Engineer: The target is DNA-directed RNA polymerase subunit alpha from Clostridium, possibly a single domain of it, with this sequence: MRKNKRDELRELNLSIRAYNSLRNMGINTLEDLSMYSKKQLYQFKGIGIVSLRKIEKGLDKKNMKMEAV

The starting binder is a nanobody of 117 residues: EVQLVESGGGLVQPGGSLTLSCAASGFTFSSYMMAWYRQAPGKKRELVAYIISDGTGHYMKSVKGRFTISRDNAKNSVYLQMNSLRAEDTAVYYCAAIDLRESNIYWGQGTLVTVSS

Backbone model:
């Protein structure tokens, strides 16, 4: 089996439920994540405050931020 | 039951403009977040823009300032105005209806946009 892509979402250490929610929404990269605000991500099934903190930390490590609103 | 039908794709020269339309049915349109995705040959489908129920639009970096997403809740339609088109915008564009609470996407059939001189 050949794999030639990096799964950036795995680096966030999210629960399986949170990870699956992001992937089901077509979110595959940290750049995709940065298009969303905290308020919108809160609405995702399985995304709570712990997951949001992990997302923010991961984006910050890459000098990225979520949308303000 | 959910149906999304895109239209407006075509061939356009660099620097040109196109307007994509998406007619939606089978759900309560006004309460859904709507989006446009695109997929270029040999690449993954990527989020281009989305619009929340209050009409606020959000855009990927490469299209911000050039593309505008809008919605008409009375017509159950979402639009993507594409200006200053570039060759890298060539892709099949998909309308999507996003169920945030179930983290699920409903997809349209896609419409081809080709930007070529």
């Amino acid at each position: 089996m050949r794999k030639n892509k990096r799964d950036e979402l795995r680096e966030l250490n999210l629960s399986i439920r949170a990870y699956n929610s992001l992937r089901n929404m077509g979110i595959n990269t940290l750049e995709d994540l940065s298009m969303y605000s905290k308020k919108q991500l809160y609405q995702f099934k399985g995304i709570g405050i712990v997951s949001l903190r992990k997302i923010e930390k991961g984006l910050d490590k890459k000098n990225m931020k979520m949308e303000a609103v | 039951e959910v149906q999304l039908v895109e239209s407006g794709g075509g061939l356009v020269q660099p620097g040109g403009s196109l307007t994509l339309s998406c007619a939606a049915s089978g759900f309560t349109f006004s309460s859904y977040m709507m989006a446009w995705y695109r997929q270029a040959p040999g690449k993954k489908r990527e989020l281009v823009a989305y619009i929340i129920s209050d009409g606020t639009g959000h855009y990927m970096k490469s299209v911000k300032g050039r593309f505008t997403i809008s919605r008409d809740n009375a017509k159950n339609s979402v639009y993507l105005q594409m200006n200053s088109l570039r060759a890298e915008d060539t892709a099949v564009y998909y309308c999507a209806a996003i169920d945030l609470r179930e983290s699920n996407i409903y997809w349209g059939q896609g419409t081809l946009v080709t930007v070529s001189s």

How does it sit on the target?

Analyst: It has no reliable placement, so there are no starting contacts to describe. Every structure and binding effect here is computed, not measured. Residues are numbered sequentially along each chain, without an antibody numbering scheme.

Engineer: The first step changes the binder's histidine 58 to arginine in CDR2 and serine 103 to glutamine in CDR3. What happens?

Analyst: Predicted binding is stronger, and this becomes the baseline, the best design so far, on which the next step builds. The nanobody now has a defined pose. Arg58 forms a salt bridge with the target's Glu67. Gln103 lies against target Phe44 and Lys45, and hydrogen bonds to Ser21 and the backbone of Gln43 and Lys45. Both longer side chains find suitable partners, but their contributions cannot be separated here.

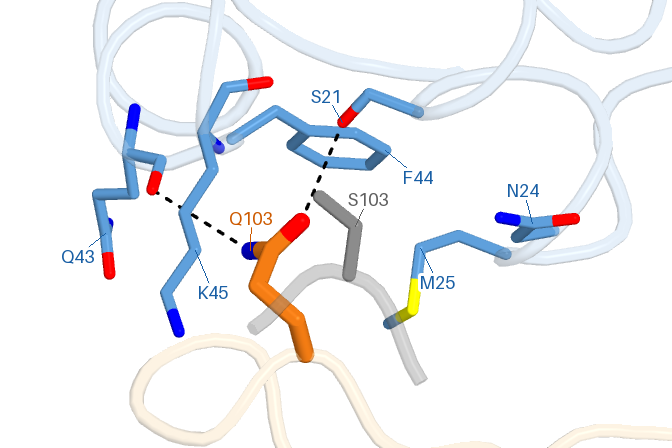
Serine 103 to glutamine, with the old side chain gray, the new one orange, and target residues including Ser21, Gln43, Phe44 and Lys45 blue. Only one of the repeated predictions is pictured each time, with dashes for its possible hydrogen bonds; a bond that most other predictions lack is treated as absent in the text.

Engineer: What about glycine 57 to threonine in CDR2, with asparagine 104 to leucine in CDR3?

Analyst: Predicted affinity rises, and both are carried forward. Position 57 has no consistent target contact before or after, and position 104 only grazes target Met25 either way. The binder's Gln103 now rests on Met25, so the benefit may come indirectly, through the shape of the loop.

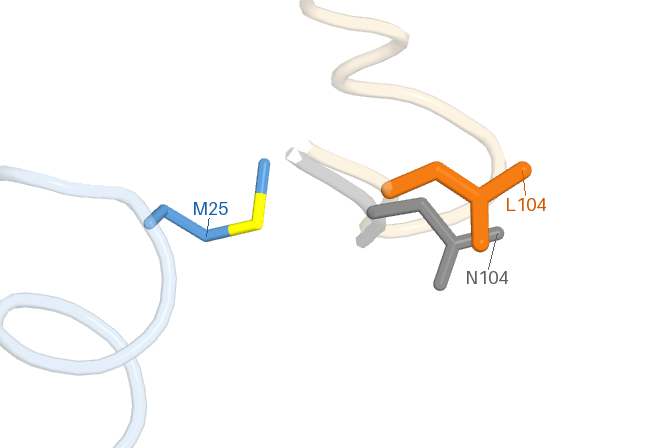
Asparagine 104 to leucine, beside target Met25.

Engineer: And leucine 100 to phenylalanine with leucine 104 to serine, both in CDR3?

Analyst: That design is predicted to bind worse, so the baseline stays. Leu100 nestles against the target's Gln40, Gln43 and Phe44, whereas phenylalanine keeps only Phe44. Ser104 still skims target Met25, but the binder's Gln103 loses its packing there.

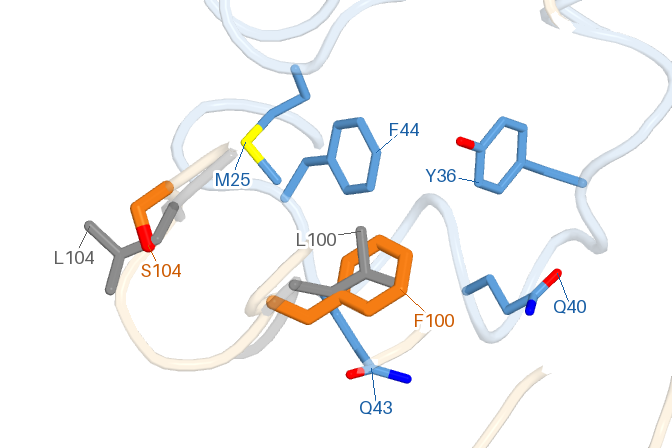
Leucine 100 to phenylalanine and leucine 104 to serine, with target Met25, Gln40, Gln43 and Phe44.

Engineer: What does leucine 100 to phenylalanine do alone?

Analyst: Predicted binding is much weaker, and leucine stays. The contacts with target Gln40 and Gln43 disappear again, suggesting that a rigid ring fits this spot less well than a branched aliphatic chain. The contacts do not explain why the loss is milder alongside Ser104.

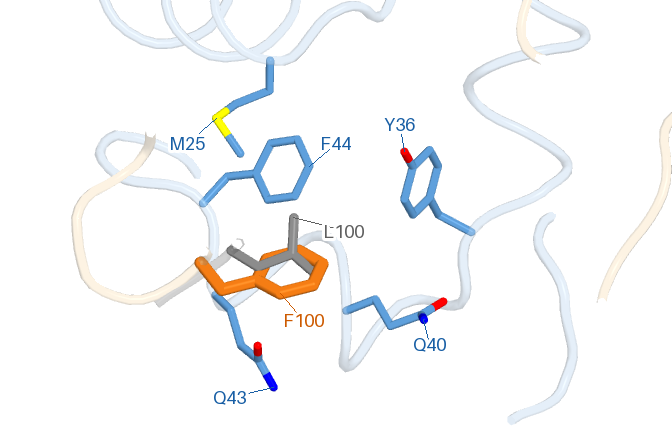
Leucine 100 to phenylalanine, near target Gln40, Gln43 and Phe44.

Engineer: How does aspartate 99 to serine fare, in the same loop?

Analyst: It is predicted to be advantageous and joins the baseline. Both side chains make only glancing contact with target Met25. The substitution removes a negative charge, but no new contact accounts for the gain.

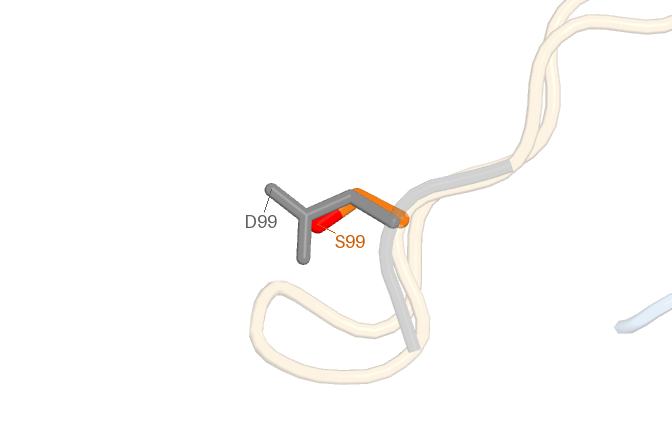
Aspartate 99 to serine, with no target residue close enough to be drawn.

Engineer: Back in CDR2, what about arginine 58 to aspartate?

Analyst: Predicted affinity falls sharply, and the substitution is dropped. In the baseline, Arg58 pairs with target Glu67 and hydrogen bonds to the backbone of Val69. With aspartate, the nanobody cannot be placed reliably. A short acidic side chain cannot replace that salt bridge and probably repels the glutamate.

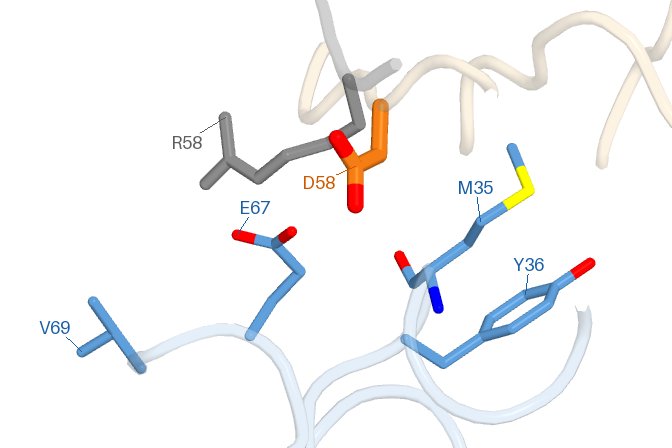
Arginine 58 to aspartate, with target Glu67 and Val69.

Engineer: Suppose CDR3 takes arginine 101 to serine and glutamine 103 to proline?

Analyst: Predicted binding is greatly reduced, so neither is kept. Arg101 only brushes target Gln43, while Gln103 has its hydrogen bonds and its packing against target Phe44 and Lys45. The variant has no dependable pose. Proline may distort the loop, though this pair alone cannot assign the blame.

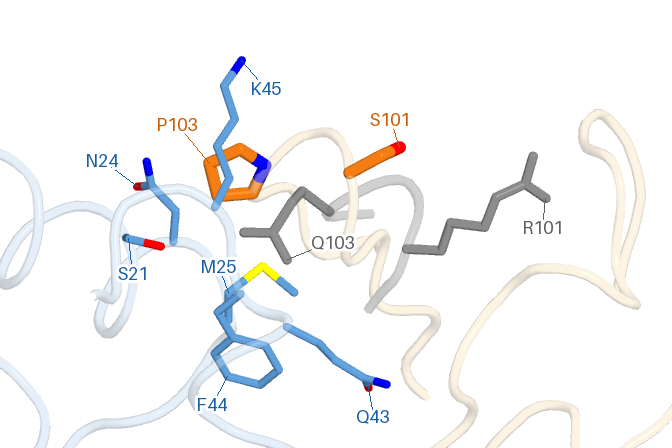
Arginine 101 to serine and glutamine 103 to proline, with target Ser21, Gln43, Phe44 and Lys45.

Engineer: What comes of serine 99 to aspartate together with leucine 100 to isoleucine?

Analyst: Predicted binding is essentially unchanged, and the baseline stands. Position 99 still grazes target Met25. Ile100 keeps target Gln43 and Phe44 and trades Gln40 for Tyr36. Nearby, the binder's Arg101 gains packing against Gln43, while its Gln103 loses Phe44. Isoleucine seems a workable stand-in for leucine, being equally large and hydrophobic, although the two substitutions could offset each other.

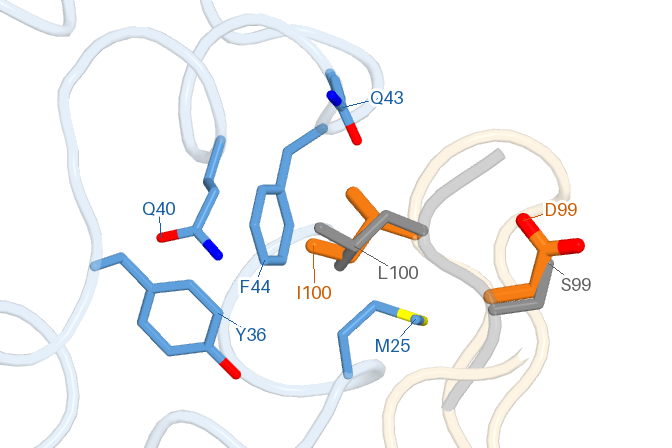
Serine 99 to aspartate and leucine 100 to isoleucine, with target Met25, Tyr36, Gln40, Gln43 and Phe44.

Engineer: And arginine 58 to histidine with serine 99 to aspartate?

Analyst: This pair is predicted to bind far worse and is discarded. Arg58's links to target Glu67 and Val69 give way to an uncertain placement of the whole binder. An earlier baseline holds a clear pose with Asp99 and differs from this variant only at position 58, which points to histidine. Shorter and mostly uncharged, it is probably a poor partner for Glu67.

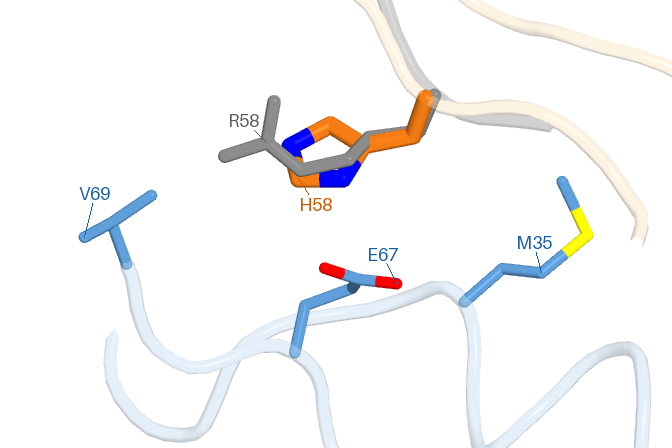
Arginine 58 to histidine, with target Met35, Glu67 and Val69.

Engineer: What about isoleucine 52 to leucine in CDR2 and glutamate 102 to leucine in CDR3?

Analyst: Predicted binding is improved, and both enter the baseline. Position 52 stays at the fringe of target Gln40, and position 102 has no lasting target contact in either form. The contacts leave this gain unexplained, and neither substitution can take the credit alone.

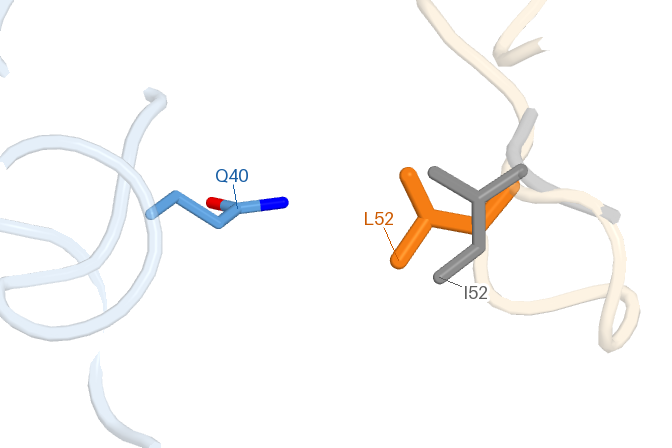
Isoleucine 52 to leucine, beside target Gln40.

Engineer: From there, how does leucine 52 to aspartate with serine 99 to isoleucine do?

Analyst: Predicted affinity falls, so Leu52 and Ser99 remain. The two positions still only brush target Gln40 and Met25, respectively. The binder's Tyr50 gains packing against target Tyr36, and its Arg101 backbone gains a hydrogen bond to target Gln43, while its Gln103 loses the bond to that residue's backbone. These mixed shifts give no clear cause.

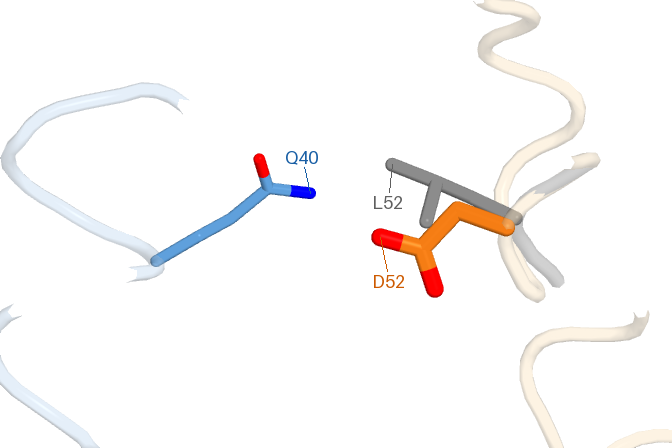
Leucine 52 to aspartate, beside target Gln40.

Engineer: What if the step is leucine 102 to arginine and glutamine 103 to asparagine?

Analyst: The pair is predicted to be tolerated, with no real gain, so the baseline holds. Arg102, like leucine, finds no steady partner. The shorter Asn103 keeps the packing and backbone hydrogen bond with target Lys45 but gives up Ser21, Met25, Gln43 and Phe44. The binder's Tyr37 also loses its hydrogen bond to the backbone of target Gly26. Glutamine's wider reach may therefore matter less than it appears to.

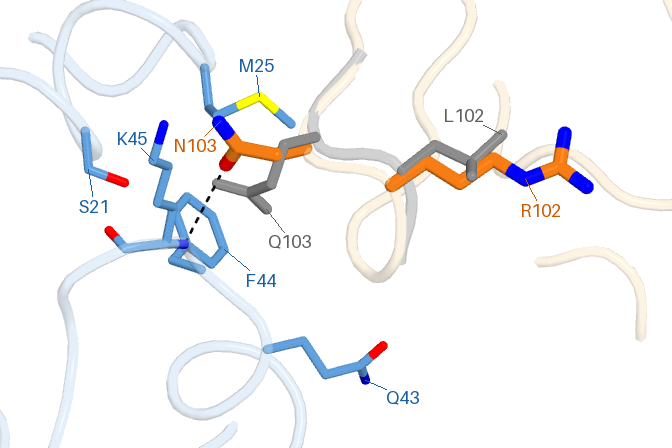
Leucine 102 to arginine and glutamine 103 to asparagine, with target Ser21, Met25, Gln43, Phe44 and Lys45.

Engineer: And leucine 100 to isoleucine with glutamine 103 to glycine?

Analyst: Predicted affinity stays about level, and neither is adopted. Ile100 holds target Gln43 and Phe44 but not Gln40. Gly103 loses glutamine's hydrogen bonds and merely skims target Met25 and Lys45, while the binder's Tyr50 gains packing against target Tyr36. At least in this combination, a side chain at 103 seems dispensable.

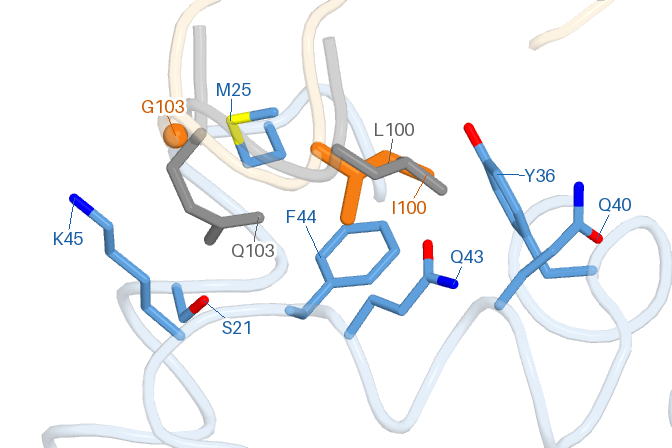
Leucine 100 to isoleucine and glutamine 103 to glycine, with target Met25, Gln40, Gln43, Phe44 and Lys45.

Engineer: Further along CDR3, what about leucine 104 to valine and isoleucine 105 to methionine?

Analyst: They are predicted to be severely damaging and are not kept. Ile105 sits against target Met25, whereas methionine makes no consistent contact, and Val104 moves from grazing Met25 to packing against it. The binder's Leu100 loses target Gln40 and Gln43, and its Tyr37 switches backbone partners from Gly26 to Met25. New packing of binder Tyr50 on target Tyr36 and binder Leu102 on target Phe44 does not compensate. The loop appears to settle less favorably, and either substitution could be responsible.

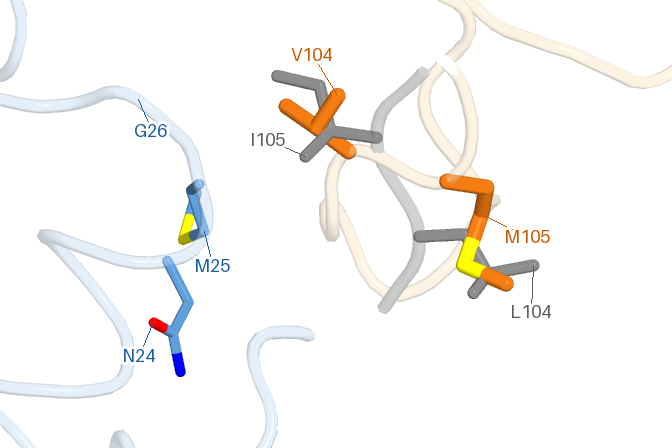
Leucine 104 to valine and isoleucine 105 to methionine, with target Asn24, Met25 and Gly26.

Engineer: What does glutamine 103 to proline do by itself?

Analyst: Predicted binding is far weaker, and glutamine stays. Its contacts with target Ser21, Met25 and Gln43 through Lys45 give way to no trustworthy pose at all. Since designs with asparagine or glycine here hold up, lost side-chain contacts are an unlikely explanation. More plausibly, the loop cannot accommodate proline, which restricts the backbone and lacks an amide hydrogen.

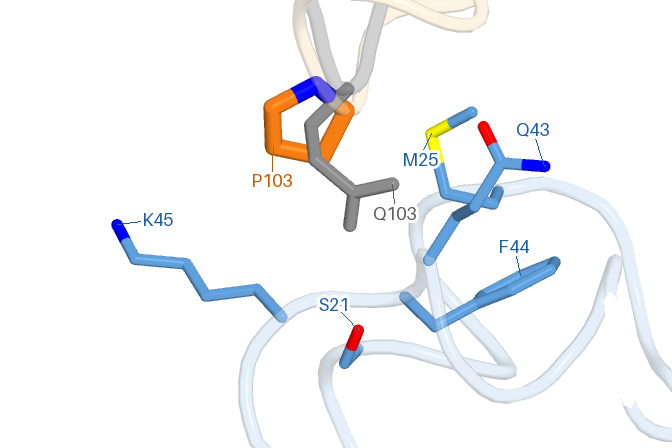
Glutamine 103 to proline, laid onto the baseline's pose, with target Ser21, Met25, Gln43, Phe44 and Lys45.

Engineer: How about tyrosine 50 to glutamate in CDR2, with leucine 100 to valine?

Analyst: Predicted affinity falls steeply, leaving the baseline in place. Tyr50 lies against target Met35 and hydrogen bonds to its backbone and to Gln40, while Leu100 covers target Gln40, Gln43 and Phe44. The variant has no settled placement. Replacing a ring with a charge and shortening the leucine could each undermine this patch, but their effects are not separated.

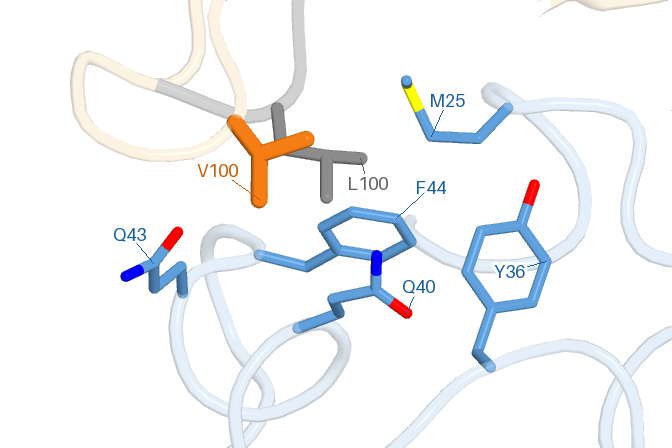
Leucine 100 to valine, with target Tyr36, Gln40, Gln43 and Phe44.

Engineer: And isoleucine 98 to methionine in CDR3?

Analyst: Predicted binding is about the same, so isoleucine is retained. It only brushes target Met25 and Tyr36, whereas methionine packs against Met25. Binder Tyr50 gains packing with Tyr36, and the binder's Arg101 backbone bonds to target Gln43. In exchange, binder Tyr37 loses its bond to target Gly26, and binder Gln103 loses its bond to Gln43 and its packing against Lys45. The gains and losses may simply cancel.

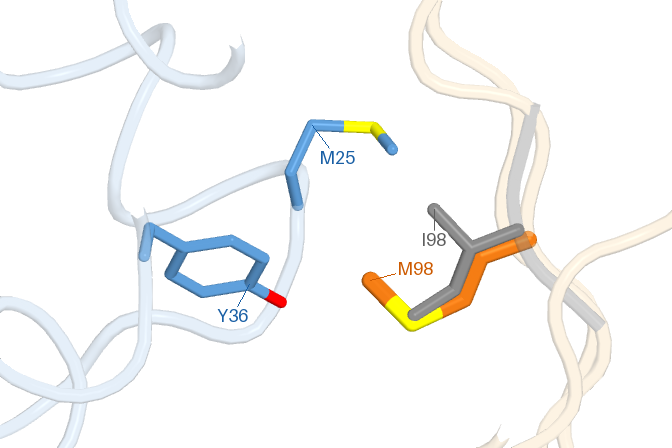
Isoleucine 98 to methionine, with target Met25 and Tyr36.

Engineer: Which design comes out best overall?

Analyst: The baseline set at the tenth step, which is predicted to bind far better than the start. Its new residues are Leu52, Thr57, Arg58, Ser99, Leu102, Gln103 and Leu104, and its interface is modelled with confidence.

Its sequence is: EVQLVESGGGLVQPGGSLTLSCAASGFTFSSYMMAWYRQAPGKKRELVAYILSDGTTRYMKSVKGRFTISRDNAKNSVYLQMNSLRAEDTAVYYCAAISLRLQLIYWGQGTLVTVSS

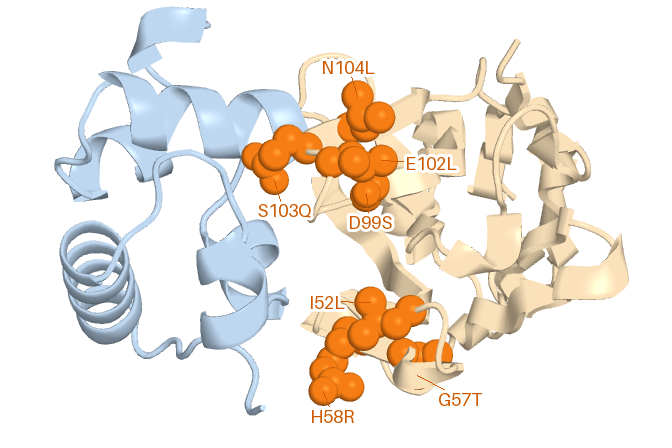
The whole final complex, with the target pale blue, the binder pale orange, and side chains that differ from the start as orange spheres.

Engineer: So what does this target want from a binder?

Analyst: The predictions favor a long, positive side chain at binder position 58, with arginine facing target Glu67. At 100 they favor leucine against target Gln40, Gln43 and Phe44, with isoleucine tolerated in the pairs tried. They also support keeping Tyr50 against target Met35 and Ile105 against target Met25, though each is changed only alongside another substitution. Gln103 is well connected, but a suitable backbone there seems to matter more than the side chain.

The rest of the modelled interface is untested by substitution. Met33 in CDR1 meets target Tyr36. From the framework, Tyr37 and Trp107 rest on target Gly26, Leu47 on Asp32, Met35 and Tyr36, and Met60 on Glu31. Binder Lys44, Arg45 and Lys61 hydrogen bond to target Arg6, Asn28 and Glu31, respectively.

The predictions favor avoiding aspartate or histidine at 58, phenylalanine at 100 and proline at 103, along with the pairs Glu50 with Val100, Val104 with Met105 and, less severely, Asp52 with Ile99.